Engineer: The target is an acyl carrier protein from Actinomycetes: MANEKPSEAEILAGLAEIVEEVAGVEADEVTADKSFVDDLDIDSLSMVEIAVQAEDRFEVKIPDNELANLKTVGDAVSYVSKNA

The starting binder is a nanobody, numbered sequentially along its chain: QVQLVESGGSLVQPGGSLRLSCAASGRTESLADMGWFRQAPGKEREFVAAIRWSSGKTNYADSAKGRFTLSRDNTKNTVYLQMNSLKPDDTAVYYCAAAEEVYERGRPTLKFYWGQGTQVTVSS

In silico complex, binder last:
């Protein structure tokens, strides 16, 4: 069922599901303060796939140059919230 | 700059195996990750597998788990994708990819490098 606009909490939960599916990181470890690379040890190529799935889930665009700026999970939540 | 050259794509029968290779050249000292994506006609590019260079940790898409193995040659800047139990759905152009983390003015950025692709066709 389509939601009108997801809250940041809903975005975080959806991103955590995507991260777990793509990179094998437990969803409950995926919190806003975590860095994808430094804290969660996610390779940058998996991040490309995470971005693709986030684009589909939240109907947003995440170009590669914007992806490079999303260091933490919170950065990604903010980006999706502002652009969804 | 980094250049990636894929090889090994071929026509194979279902159930067959192929080994793809990707050699990186140029300024490769700062590469952090290497891996593979694929794109079938009319479909979006799909992640297949990646390896973190520093740790050797691998990650596989669900479609690849149990059938594909990504490995690296520590003496070369080369990764291999061993593909077993191939299915028609694996038909695609396979692209080698690499990622480099660079700092510009104290900010980390990512640079991505893509090969030209190698065709894999799985057909009876």

What does the site look like?

Analyst: It is mostly helical. The target's S44, L45, S46 and V48 lie beside an acidic loop holding D41 and D43. The binder surrounds target L45 with F37, F47, A50, A97 and F112. Its D33 hydrogen-bonds to target S44, its R52 forms a salt bridge with target D41, and its N59 hydrogen-bonds to target S46 and the V22 backbone. Every structure and binding effect here, however plausible, is computed rather than measured.

Engineer: Take the starting binder as the working design. Does a mutant with G35→T, N59→Q, T109→S and F112→I improve binding, or is it a liability?

Analyst: It's a severe predicted liability, with no reliable placement on the target. Glutamine may overshoot N59's hydrogen-bond partners, and isoleucine lacks the broad ring that F112 lays against target L45 and V48. With the replacements made together, none can be singled out.

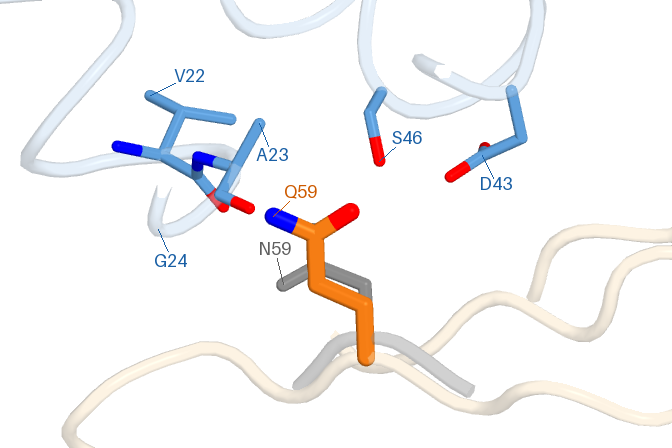
N59→Q overlaid on the earlier pose near target V22, D43 and S46, with the old side chain gray, the new one orange and target residues blue. In every panel, a dashed line is a polar contact in that particular model; the text counts only contacts that most of the models share.

Engineer: True or false: D33→E, N59→S, T109→E and L110→I together would outperform the working design.

Analyst: False, the mutant is predicted to underperform badly, and its pose is uncertain. It resizes both D33 and N59, which may break their hydrogen bonds, and adds negative charge against an acidic target.

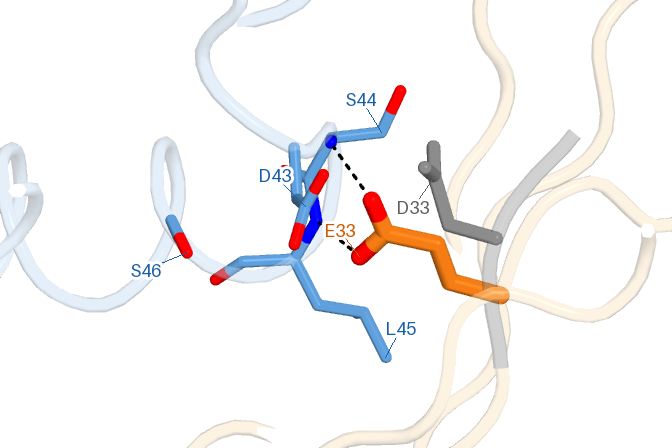
D33→E beside target D43, S44, L45 and S46.

Engineer: What consequence does K111→A have for binding?

Analyst: Essentially none is predicted. Although it sits in CDR3 next to the binder's F112, neither lysine nor alanine keeps contact with the target. The working design stays as it is.

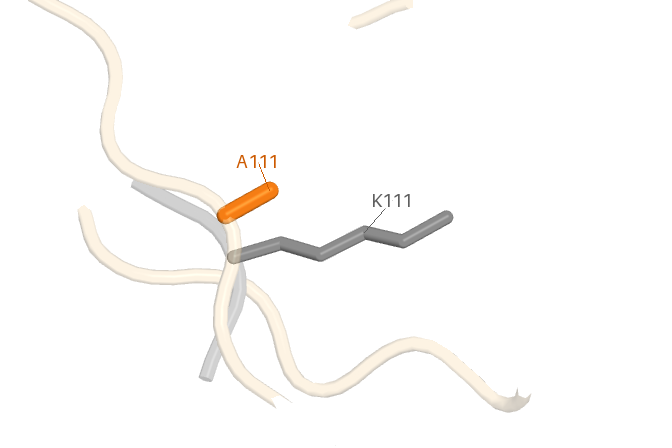
K111→A, with no target residue close enough to show.

Engineer: Does Y103→L tighten or loosen the modelled complex?

Analyst: Neither; it is about the same. This CDR3 position makes no lasting target contact with either side chain, so the ring seems dispensable. The replacement isn't adopted here.

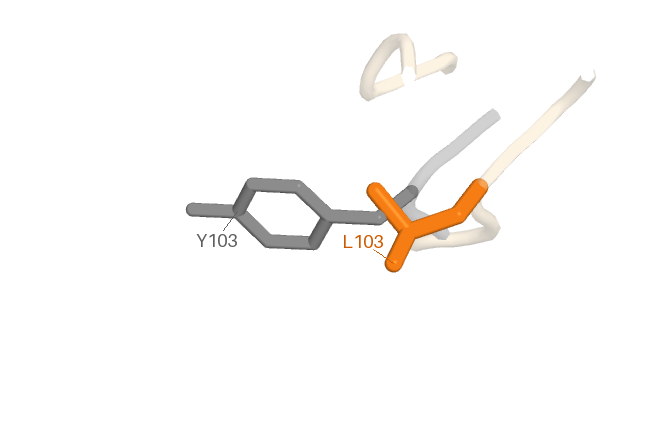
Y103→L, with no target residue in range.

Engineer: Do G35→S, A50→Y, A99→L and L110→N leave affinity intact?

Analyst: No, predicted affinity drops sharply, and no dependable pose emerges. The binder's G35, A50 and A99 are small residues bordering target L45, so enlarging them plausibly fills the space it needs. Asparagine also makes L110's contact with target S44 and A68 more polar.

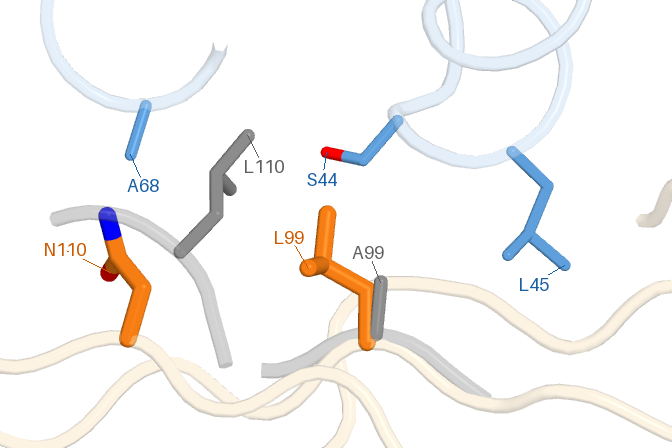
L110→N and A99→L overlaid on the earlier pose near target S44, L45 and A68.

Engineer: Does A50→R alone help, or is it a liability?

Analyst: It's a predicted liability, leaving the binding position unresolved. The alanine's methyl group in CDR2 rests against target L45. A long, charged arginine probably cannot fit there, even though the target carries the opposite charge.

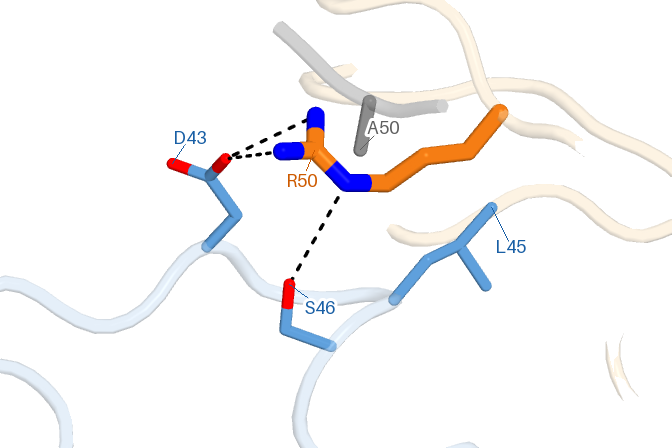
A50→R near target D43, L45 and S46.

Engineer: True or false: a mutant with E29→L, A32→I, R105→G and K111→A would beat the working design.

Analyst: True, it is predicted to bind better, and it becomes the working design. In CDR1, I32 now brushes target S44, while framework F47 gains contact with target S46. The other replaced positions stay off the target. Losing E29 might ease repulsion from the acidic surface, but no replacement can take individual credit, and K111→A alone is neutral.

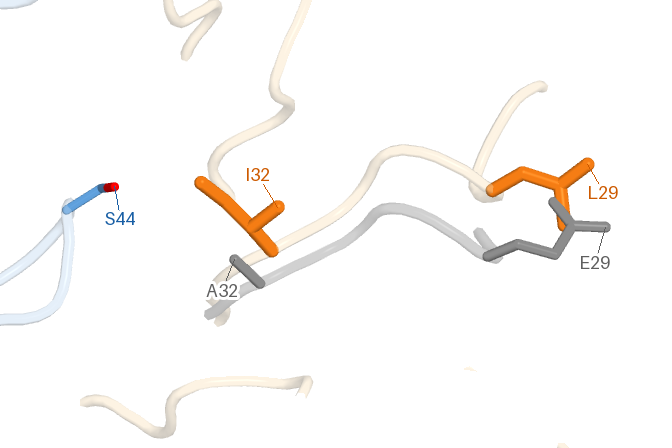
A32→I and E29→L, with target S44.

Engineer: What do S30→N, S54→R and Y103→L together do to binding?

Analyst: Predicted binding becomes stronger, and all three carry forward into the working design. None of these positions holds a target contact before or after, so the contacts don't explain it. Arginine in CDR2 could attract the acidic target from a distance, but that is conjecture.

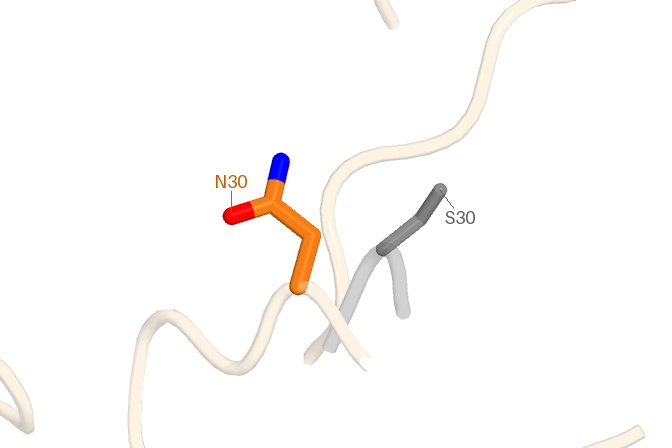
S30→N, with no target residue near enough to draw.

Engineer: In the model, does K57→H tighten or loosen the complex?

Analyst: It loosens it. In the working design, K57 in CDR2 forms a salt bridge with target D41 and hydrogen-bonds to its backbone. Histidine still touches and hydrogen-bonds to D41, but the salt bridge and backbone bond disappear. Lysine's reach and positive charge appear to matter.

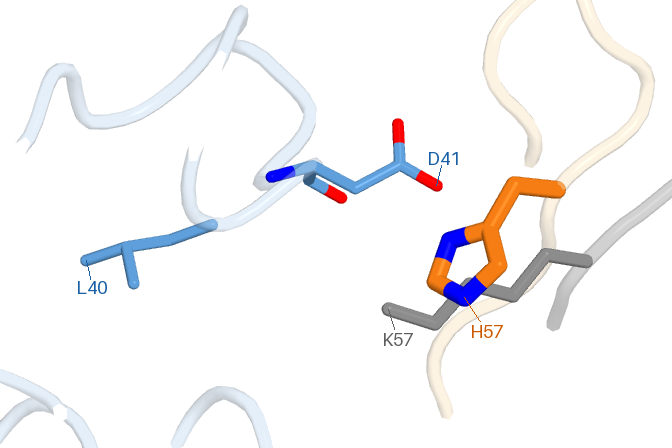
K57→H beside target L40 and D41.

Engineer: Does D33→E on its own leave affinity intact?

Analyst: No, computed affinity falls steeply. Aspartate hydrogen-bonds to both the side chain and backbone of target S44. The longer glutamate bonds to the S44 and L45 backbone, but loses the serine side chain and puts its charge near target D43. The binder's F47 also leaves target L45, and its K57 loses the D41 backbone bond. New contacts, including a salt bridge from R52 to target D43, evidently don't compensate.

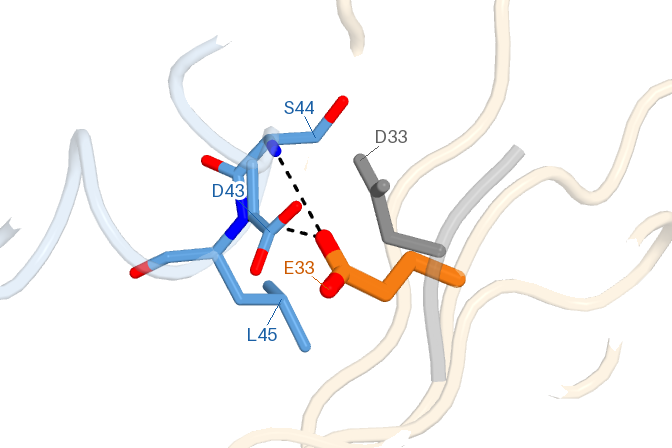
D33→E with target D43, S44 and L45.

Engineer: Are D33→L, A50→L, R52→I and A97→I together an improvement or a liability?

Analyst: A major predicted liability, without a credible docking arrangement. These hydrophobic side chains cannot supply D33's hydrogen bonds or R52's salt bridge, and bulkier residues at 50 and 97 may crowd target L45.

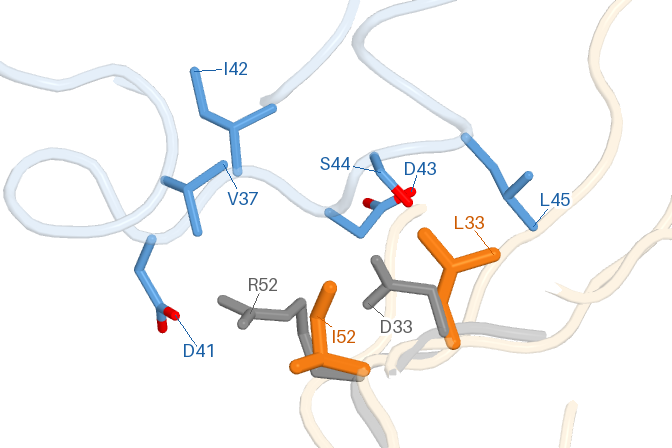
D33→L and R52→I overlaid on the earlier pose near target D41, D43, S44 and L45.

Engineer: True or false: R52→T, K57→D, A99→L and F112→L would outperform the working design.

Analyst: False, the mutant is expected to bind far more weakly, and the model cannot place it reliably. Both positive partners of target D41 are gone, and one becomes an acid that would probably repel it. F112's aromatic cover over target L45 and V48 goes too, so the causes can't be separated.

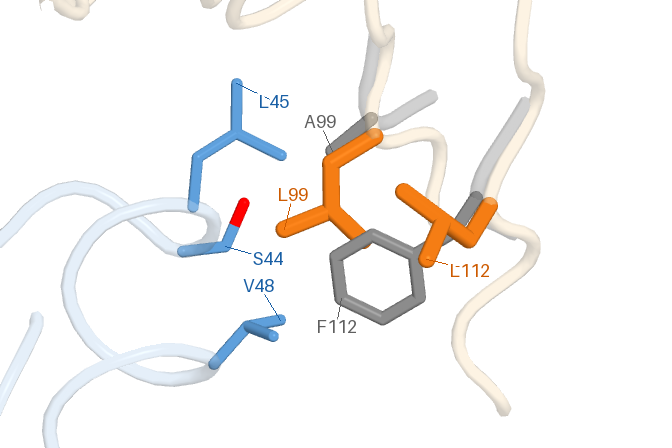
F112→L and A99→L overlaid on the earlier pose near target S44, L45 and V48.

Engineer: What follows from M34→R, G35→E, R52→Y and L110→F?

Analyst: Predicted binding becomes much weaker, with no settled pose. The binder's M34 and G35 only graze target L45, but charged replacements may be hard to bury there and could disturb the nanobody's fold. Tyrosine also cannot replace R52's charge pairing with target D41.

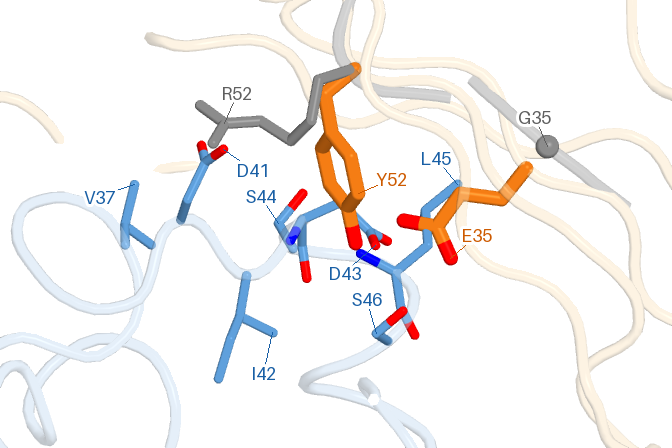
R52→Y and G35→E overlaid on the earlier pose near target D41, D43 and L45.

Engineer: Do G35→D, A50→P, R52→P and N59→A tighten or loosen the modelled complex?

Analyst: They loosen it greatly, and its geometry is uncertain. Alanine cannot make N59's side-chain hydrogen bonds, and R52's charge is lost. The prolines may distort CDR2, while aspartate puts a charge beside the hydrophobic L45 of the target.

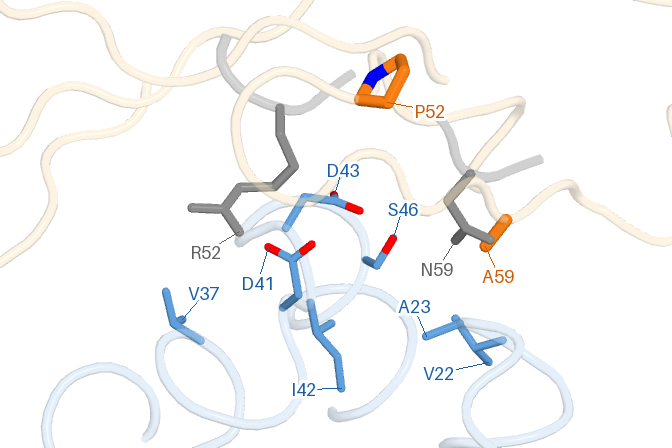
N59→A and R52→P overlaid on the earlier pose near target V22, D41, D43 and S46.

Engineer: Does affinity survive R52→L, N59→D and A97→L?

Analyst: No, it is predicted to drop heavily, with no trustworthy pose. Aspartate matches N59's size but lacks the amide hydrogen that could bond to the target's V22 backbone. Leucine at 52 gives up the salt bridge, and at 97 it may intrude on target L45.

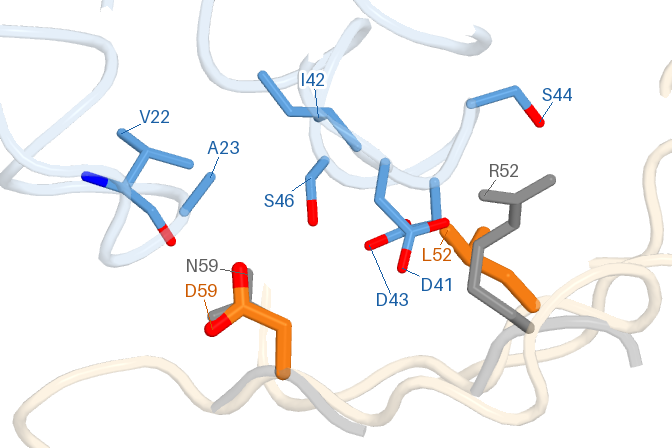
R52→L and N59→D overlaid on the earlier pose near target V22, D41, D43 and S46.

Engineer: Does D33→Y improve binding, or is it a liability?

Analyst: It's a large predicted liability, and the model finds no convincing fit. Aspartate tucks in beside target D43, S44 and L45. Tyrosine's ring is probably too large for that spot, with its hydroxyl too far out to recreate the bonds to S44.

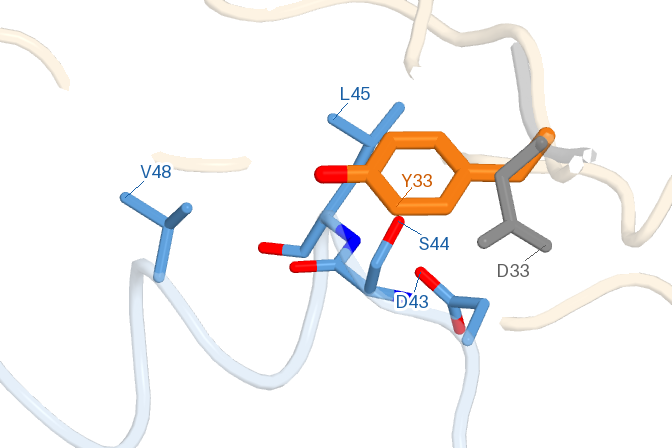
D33→Y overlaid on the earlier pose near target D43, S44, L45 and V48.

Engineer: True or false: W53→L would outperform the working design.

Analyst: True, it is predicted to do better, and it becomes the working design. Neither side chain stays in touch with the target, so contacts offer no explanation. The smaller residue might help CDR2 position the neighbouring R52, but that is only an inference.

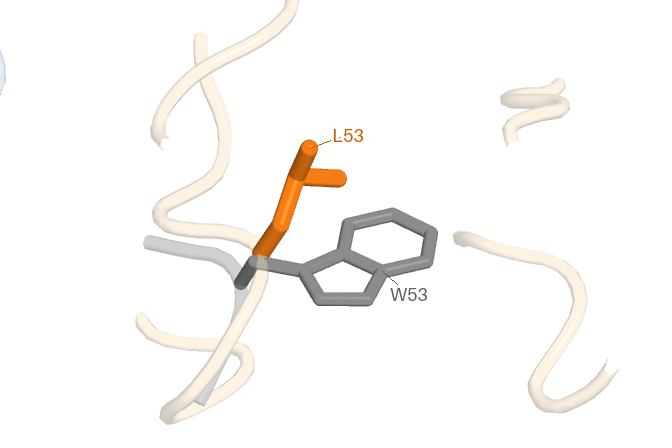
W53→L, with no target residue within drawing distance.

Engineer: What consequence does D33→H have?

Analyst: Computed binding becomes much weaker, even though histidine keeps the hydrogen bonds to target S44 and adds contact with L45. The binder's R52 no longer lies against target D43, its K57 loses the D41 backbone bond, and its R107 approaches the like charge of target K71. As with glutamate, a larger residue at 33 seems to unsettle the surrounding contacts.

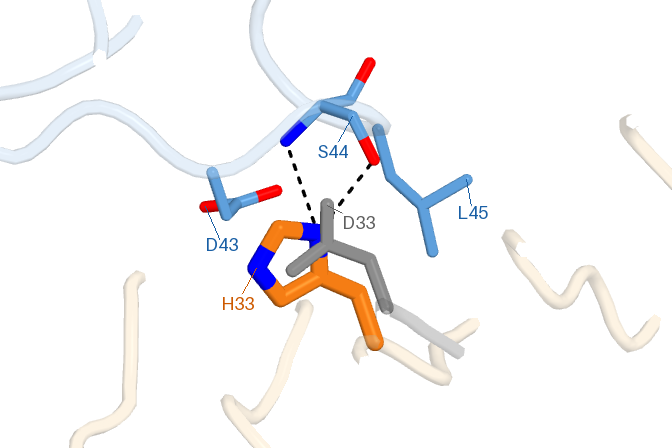
D33→H beside target D43, S44 and L45.

Engineer: Which design comes out best overall?

Analyst: The one carrying E29→L, S30→N, A32→I, W53→L, S54→R, Y103→L, R105→G and K111→A. It is predicted to bind far better than the start, with moderate confidence in the interface. Its sequence is: QVQLVESGGSLVQPGGSLRLSCAASGRTLNLIDMGWFRQAPGKEREFVAAIRLRSGKTNYADSAKGRFTLSRDNTKNTVYLQMNSLKPDDTAVYYCAAAEEVLEGGRPTLAFYWGQGTQVTVSS

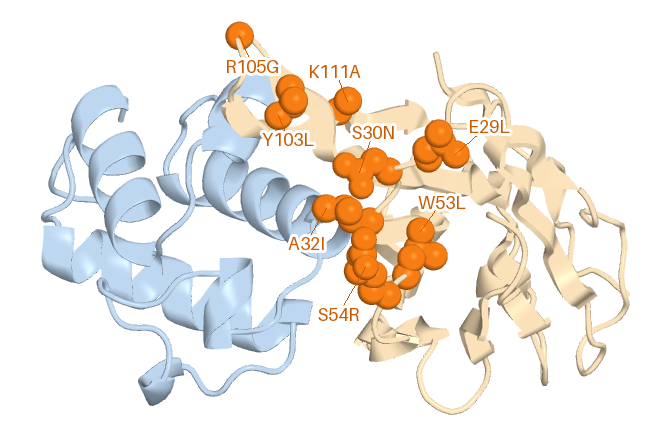
The whole final complex, with the target pale blue, the binder pale orange and side chains that differ from the start as orange spheres.

Engineer: So what does this target want from a binder?

Analyst: The predictions favor a hydrophobic cradle for target L45 and V48, built from the binder's aromatic F37, F47, F112 and W114, with small A50 and A97 leaving room. Around it, they favor a short aspartate at 33 for target S44, long positive side chains at 52 and 57 for target D41, and asparagine at 59 for target S46 and the V22 backbone. Single replacements support the choices at 33, 50 and 57; the rest draw on contacts or combined mutants.

They argue against enlarging D33, putting bulk or charge beside target L45, and removing the positive partners of target D41. The predicted gains all come from loop positions with little or no direct contact, with those central residues preserved.